Side-chain replacements in a nanobody against an archaeal TRAM domain-containing protein

The target was a TRAM domain-containing protein from Archaea: MAKSNKFTVVSEQNDHDHAAVRAHPRNETYHIVDYADGTARERVADLPAGSVVQMELSRAGRRSNVWRAESVRVAETDGGVELDG

The starting nanobody, numbered sequentially rather than by an antibody scheme: EVQLVESGGGLVQPGGSLTLSCAASGFTVSDDYMAWYRQAPGKKRELVAGITSSGSISYMDSVKGRFTISRDNAKNSVYLQMNSLRAEDTAVYYCATVTVTLGNLNYVWGQGTLVTVSS

Predicted starting complex, target first:
């Protein structure tokens, strides 16, 4: 169950590689606890709180609201940068 | 009670192999995110490998191709097969799960098992 959407970073990645993001438009919070690869991990590590980015998330646990970041992409601008869809 | 117990650590030469085991009780490993972390002296605890409830797997870049995480639902256990071990793999290895309750992350850790890679 993957979610691909625009997210806002609410809590920066911590020293256990955890971050929290908020989905648009529902403003649901997702806790990122894992990463598909080092590129995704590094991209999230570079995001300050308030950053807006495209992400693909997949559910990591059935019992809890914990997620894996599958991909992290540069946020789309109004000027026509490509959207993954 | 949720408990995780690691075993299988030891002293091994560079290039050698070890299999770590994590026996879980108080919950079903296939319902949860399970991970291996490691902590070397003087360093922060780092995520090594993870397996999601659906069975999807991830690794830190430095261990890809050398380490394999797996899950045995019948034994309620998670494993880390470590091959081609290097000195930088020396650490205490922890099995972990993470849950969220009322918006707060909750870690459950085992006691850890020491892996020493030395000639």
């Amino acid at each position: 169950m993957a979610k691909s959407n625009k997210f806002t970073v609410v809590s920066e990645q911590n020293d256990h590689d955890h971050a929290a993001v908020r989905a648009h438009p529902r403003n649901e919070t997702y806790h990122i606890v894992d990463y598909a690869d080092g590129t995704a991990r590094e991209r999230v590590a570079d995001l300050p709180a308030g950053s807006v980015v495209q992400m693909e998330l997949s559910r990591a646990g059935r019992r809890s609201n914990v997620w894996r970041a599958e991909s992290v992409r540069v946020a789309e601008t109004d000027g026509g940068v490509e959207l993954d869809g | 009670e949720v408990q995780l117990v690691e075993s299988g650590g030891g002293l091994v030469q560079p290039g050698g192999s070890l299999t770590l085991s994590c026996a879980a009780s108080g919950f079903t490993v296939s319902d949860d995110y399970m991970a291996w972390y490691r902590q070397a002296p003087g360093k922060k605890r780092e995520l090594v490998a993870g397996i999601t409830s659906s069975g999807s797997i991830s690794y830190m870049d430095s261990v890809k191709g050398r380490f394999t995480i797996s899950r045995d639902n019948a034994k309620n256990s998670v494993y880390l097969q470590m091959n081609s071990l290097r000195a930088e793999d020396t650490a205490v290895y922890y099995c972990a799960t993470v849950t969220v309750t009322l918006g707060n992350l909750n870690y459950v850790w085992g006691q850890g098992t020491l892996v020493t890679v030395s000639s």

All structures and binding effects here were computed, and would need experiments to confirm them.

The predicted effect of T52Y was much weaker binding than that of the starting design, which served as the template. Thr52 in the binder's CDR2 had rested against target Ala60, and the mutant could not be placed reliably on the target. A tyrosine ring may have been too large for that space.

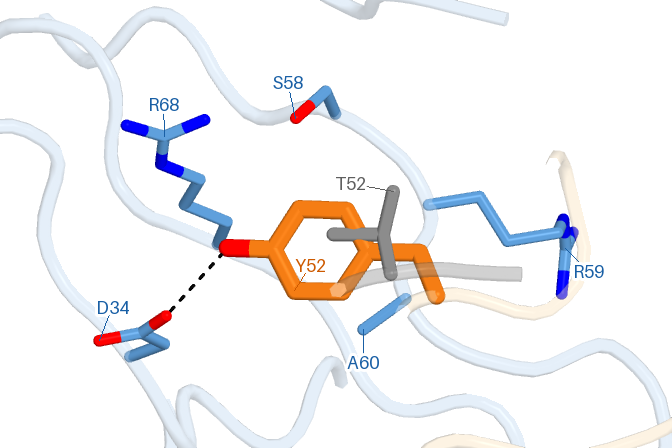
T52Y near target Asp34, Ala60 and Arg68, with the old side chain gray, the new one orange and target residues blue. Throughout, dashed lines are the polar contacts of just the one model drawn; the text goes by what most predictions agree on, which may be fewer bonds.

Predicted target engagement with S56F/S58L was comparable to the template's, and the pair was not kept. Both CDR2 serines had hydrogen-bonded to target Arg68, and Ser58 also to target Asp34. Phe56 instead lay against Arg68, and Leu58 against target Tyr35 and Asp37, so new packing may have offset the lost polar contacts.

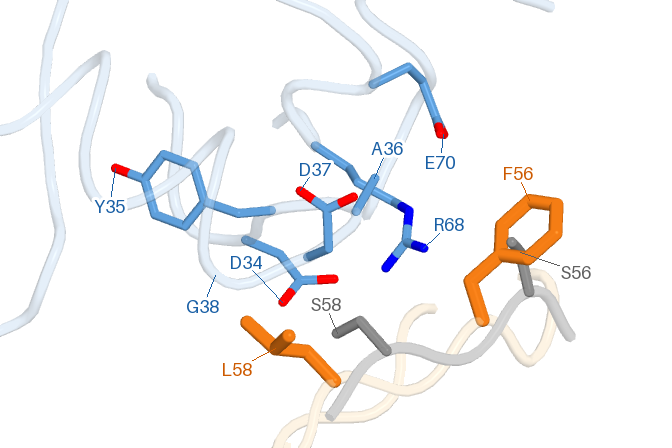
S56F/S58L near target Asp34, Tyr35, Asp37 and Arg68.

Given S30R/V98E, the binder was predicted to bind worse. Arg30 lost the serine's marginal contact with target Arg62. In CDR3, Val98 had packed against target Val66, whereas Glu98 met target Val33 and hydrogen-bonded to target His18. Placing a carboxylate among valines may have cost more than that bond returned, although neither replacement was tested alone.

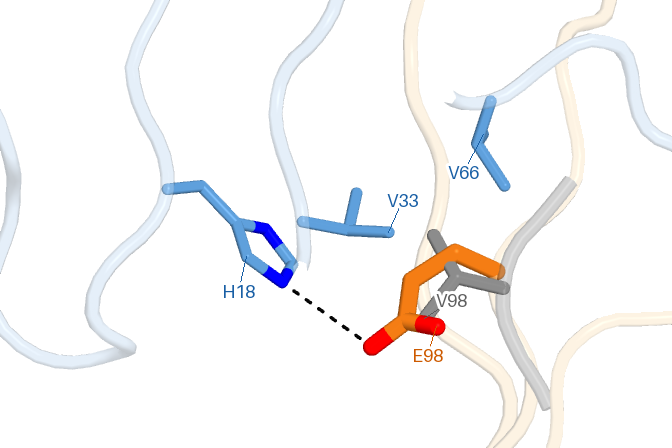
V98E among target His18, Val33 and Val66.

The main point about S30Q/T99Q was that it left the modelled interaction about as strong as before. Binder position 30 still only grazed target Arg62, and position 99 lost a faint contact with target Arg63 and Ser64. The salt bridge from binder Asp32 to Arg63 also disappeared without evident cost. The template was retained.

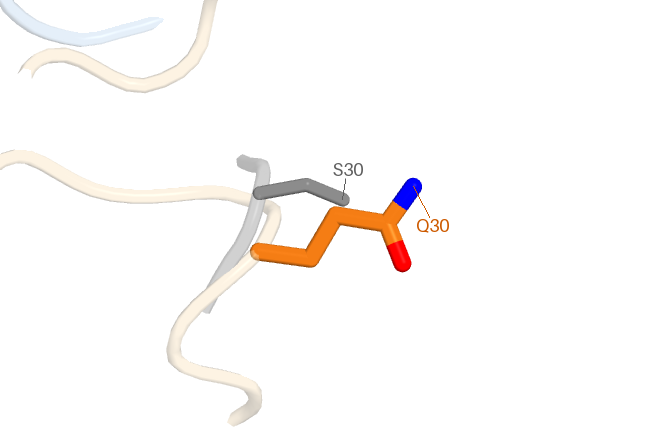
S30Q, with no target residue near enough to be drawn.

Y33K/Y107H was expected to weaken binding. Tyr33 in CDR1 had packed against target Val33, Asp34 and Ala60 and hydrogen-bonded to Asp34. Lys33 reached the same residues and formed a salt bridge with Asp34, while binder His107 preserved the packing against target His16 and His18. The new charge pair apparently could not make up for losing one or both tyrosines.

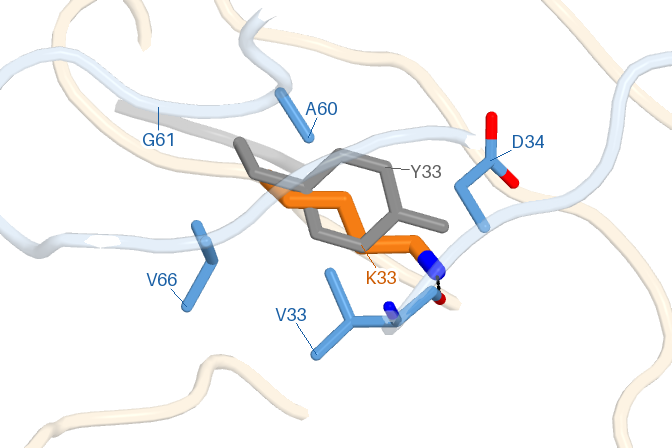
Y33K beside target Val33, Asp34 and Ala60.

The computed result of Y33N/Y107H was far weaker binding, and no dependable model of the complex emerged. This mutant differed from the preceding one only at binder position 33, so asparagine fared worse there than lysine. Its short, polar side chain probably could not cover the target surface around Val33 and Ala60.

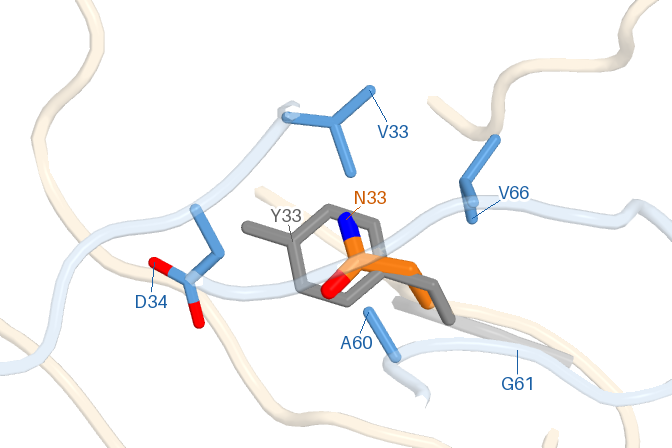
Y33N beside target Val33, Asp34 and Ala60.

With D31E/S56R, computed engagement stayed level with the template, which was left unchanged. Binder Glu31 kept a backbone hydrogen bond to target Arg62 but lost the aspartate's salt bridge to it and its contacts with target Arg63. Binder Arg56 paired with target Glu70 while approaching the like charge of target Arg68. Gains and losses plausibly cancelled.

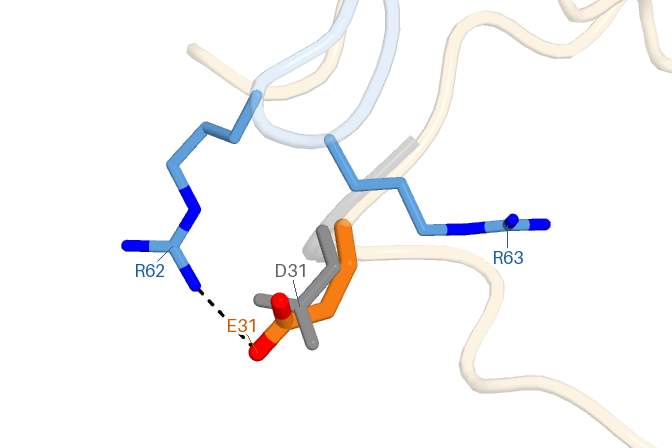
D31E alongside target Arg62 and Arg63.

A binder given S30L/T99N was predicted to bind no differently, and this pair was also set aside. Both positions were peripheral: Leu30 made no lasting contact, and Asn99 merely brushed target Ser64. Hydrogen bonds from binder Ser56 and Ser58 to target Arg68 vanished, suggesting that they were dispensable.

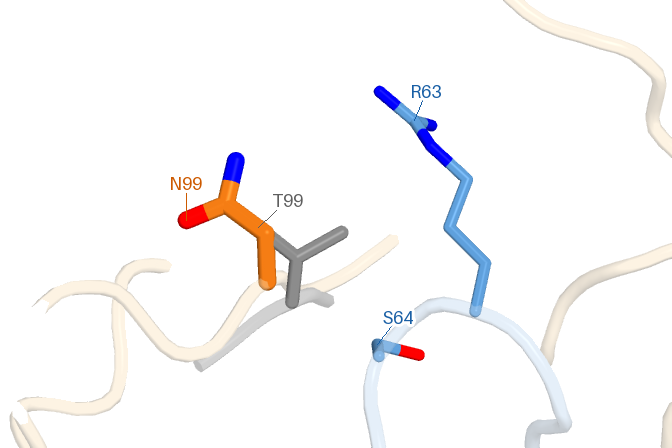
T99N near target Arg63 and Ser64.

The point to note about S56E/V98L was that it scarcely altered predicted binding, so the template stood. Binder Glu56 gave up target Arg68 for a hydrogen bond to the target's Ser58, close to the like charge of its Glu70. Binder Leu98 packed against target Val33 in place of Val66, consistent with a patch that accepted either aliphatic side chain.

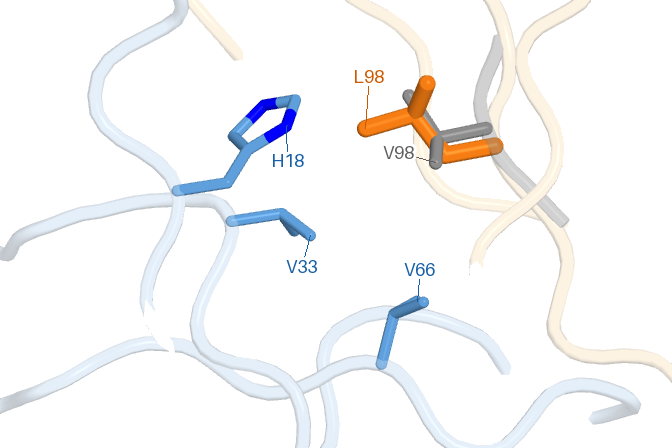
V98L among target His18, Val33 and Val66.

D32W/G103T was expected to leave binding as it was, and was not adopted. Binder Trp32 lay against target Arg63, trading a salt bridge for packing of perhaps similar worth, since aromatic rings associate readily with arginine. Binder Thr103, like the glycine, hardly reached target His31.

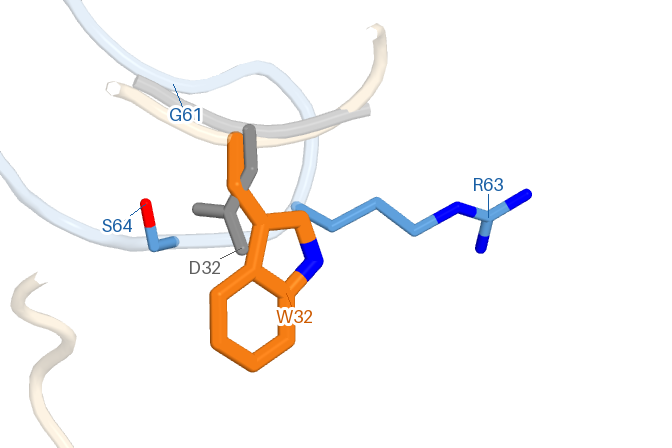
D32W near target Gly61, Arg63 and Ser64.

The expected effect of S58K was weaker binding. The binder's serine had hydrogen-bonded to target Asp34 and Arg68, and the mutant had no well-defined bound position. Because leucine had been tolerated here alongside S56F, a positive charge near Arg68 seemed a better explanation than bulk alone.

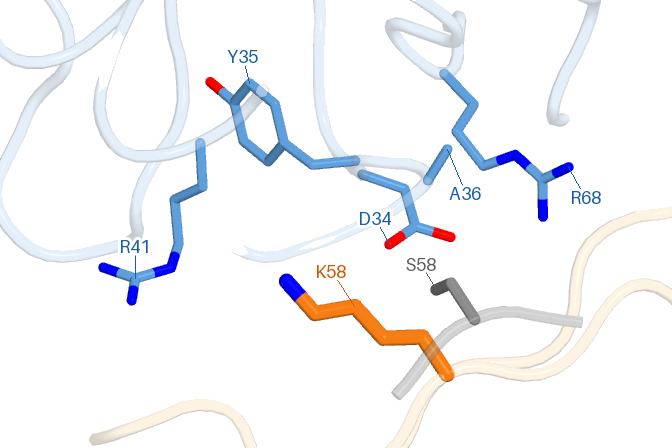
S58K near target Asp34, Tyr35, Arg41 and Arg68.

Modelled engagement with I51Q/S53K was reduced relative to the template. Binder position 51 made no persistent target contact in either form. Binder Lys53 retained the backbone hydrogen bond with target Ala60 but lost the serine's bond to the backbone of target Arg62. That loss, or a disturbance of CDR2 by polar Gln51, could have been responsible.

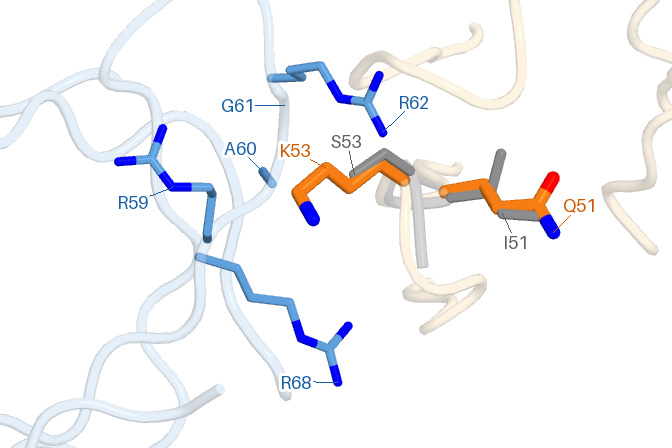
I51Q/S53K near target Arg59, Ala60, Gly61 and Arg62.

Given Y33W, the binder was predicted to bind better, and this mutant became the template. Trp33 kept the tyrosine's packing against target Val33, Asp34 and Ala60 and its hydrogen bond to Asp34, although binder Val100 lost contact with target His31. With its partners unchanged, the larger indole presumably covered the same patch more fully while still supplying a hydrogen-bond donor.

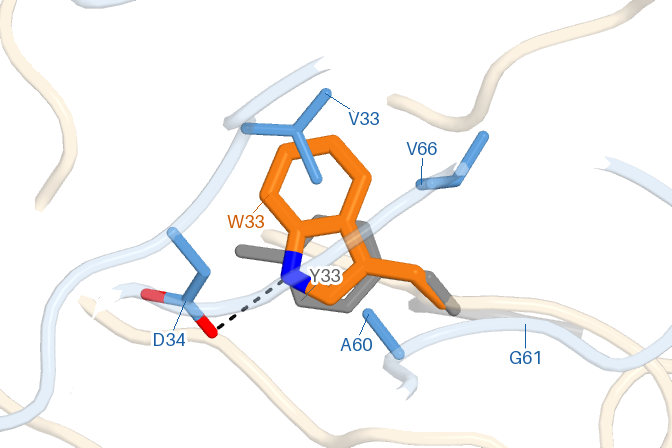
Y33W beside target Val33, Asp34 and Ala60.

The main point about D32L/W33H was that it weakened the predicted interaction relative to the new template. Binder His33 kept the tryptophan's partners, while Leu32 lost the salt bridge to target Arg63 and only skimmed the surface. Binder Val98 also shifted away from target Val66. The smaller ring was a plausible cause, but its effect could not be separated from the leucine's.

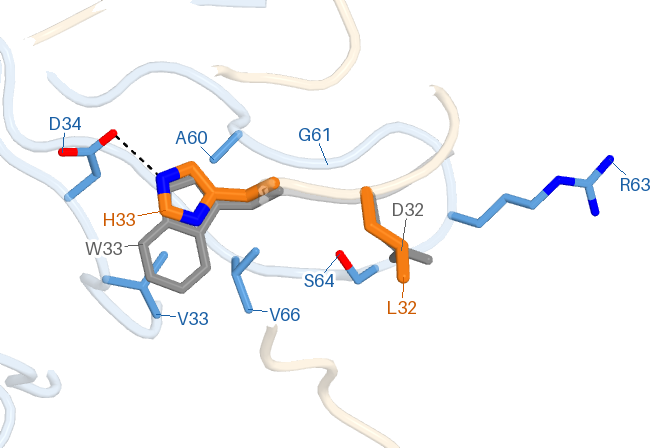
D32L/W33H near target Val33, Asp34, Ala60 and Arg63.

D32E/L102R was expected to improve binding, and both replacements joined Trp33 in the template. Binder Glu32 exchanged the salt bridge with target Arg63 for a hydrogen bond to target Ser64. Position 102 in CDR3 had no stable target contact before or after, but nearby Val100 regained target His31 and the Gly103 backbone hydrogen-bonded to it. The backbone of binder Ile57 also bonded to target Arg68. Either glutamate's longer reach or an adjustment of CDR3 might have helped.

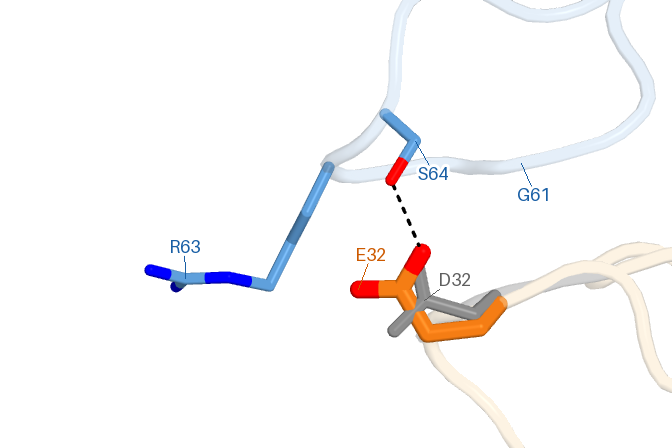
D32E near target Gly61, Arg63 and Ser64.

The predicted result of I57E was neither stronger nor weaker binding, and isoleucine stayed in the template. This CDR2 residue held target Arg68 through its backbone, which either side chain allowed, and the glutamate formed no salt bridge. Binder Asp61 recovered a hydrogen bond to the backbone of target Gly38 without evident benefit.

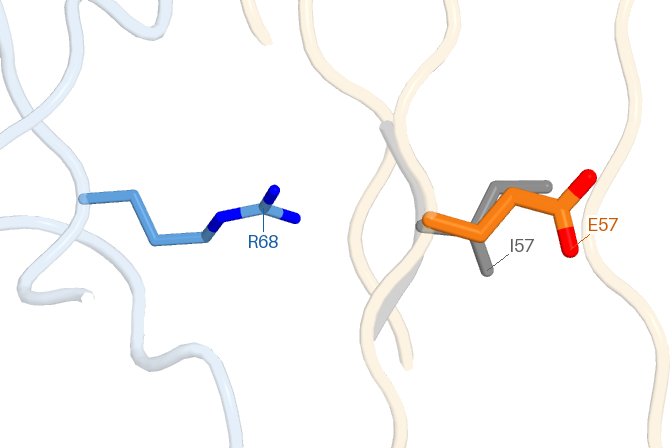
I57E next to target Arg68.

Predicted engagement with I57T/N104P improved on the template, and both replacements were carried forward. Binder Thr57 kept the backbone bond to target Arg68, while Pro104 lost the asparagine's slight contact with target His31. Binder Ser56, Ser58 and Asp61 gained hydrogen bonds to target Arg68, the Tyr35 backbone and the Gly38 backbone, respectively, as binder Val100 and Gly103 released His31. Better seating of CDR2 or stiffening of CDR3 by proline may have contributed.

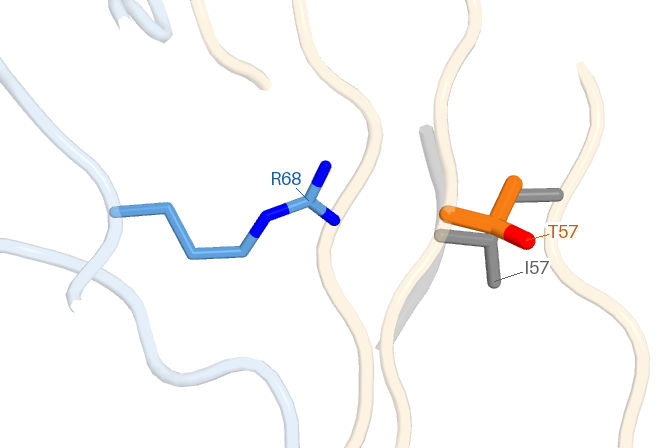
I57T next to target Arg68.

Given D31Y/W33Q, the binder was expected to bind far worse, and its placement on the target became uncertain. Binder Asp31 had formed a salt bridge with target Arg62 and backbone bonds with Arg62 and Arg63, while Trp33 had covered the patch around target Ala60. Removing the charge and the ring together probably undermined the hold of CDR1.

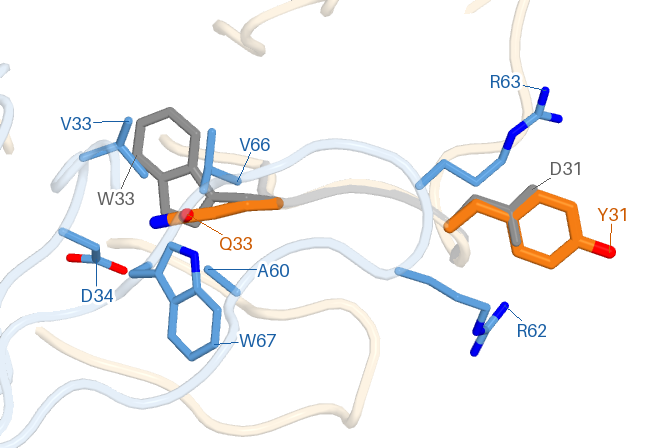
D31Y/W33Q laid onto the template's pose, near target Val33, Asp34, Ala60, Arg62 and Arg63.

The best design carried D32E/Y33W/I57T/L102R/N104P, had a confidently modelled interface and was predicted to bind far better than the starting nanobody: EVQLVESGGGLVQPGGSLTLSCAASGFTVSDEWMAWYRQAPGKKRELVAGITSSGSTSYMDSVKGRFTISRDNAKNSVYLQMNSLRAEDTAVYYCATVTVTRGPLNYVWGQGTLVTVSS

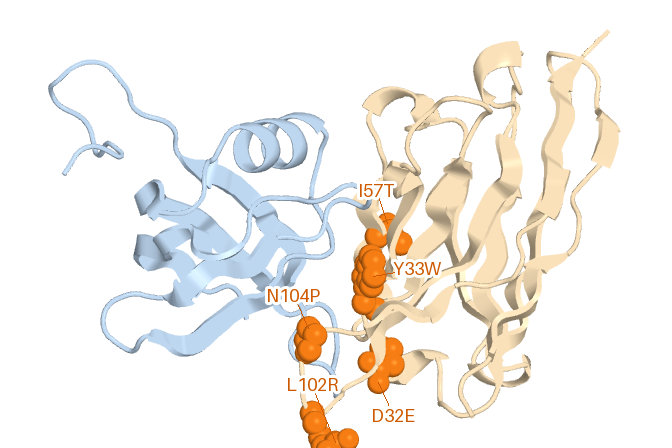
The final complex, with the target pale blue, the binder pale orange and side chains that differ from the start as orange spheres.

The predictions most clearly favored a large aromatic side chain at binder position 33, covering target Val33, Asp34 and Ala60 and donating a hydrogen bond to Asp34. Tryptophan surpassed tyrosine, whereas every mutant with histidine, lysine, asparagine or glutamine there lost ground, each alongside another replacement. Beside it, the favored design had Asp31 against target Arg62 and Arg63 and Glu32 reaching target Ser64, although a salt bridge did not appear essential at either position.

In CDR2, the models favored small hydroxyl-bearing residues: Thr52 and Ser53 against the target loop from Ala60 to Arg62, and Ser58 beside target Asp34 and Tyr35. Binder positions 56 and 57, near target Arg68, were more permissive. Nonpolar and aromatic packing completed the interface, with binder Val98 and Leu105 on target Val66, Tyr107 on target His16 and His18, and framework Tyr37 and Trp109 on His16. Glu32 with Arg102, and Thr57 with Pro104, were supported only as pairs. The predictions argued against a bulky ring at binder position 52 and lysine at 58 and, less certainly, against glutamate at 98 and the combination of Gln51 with Lys53.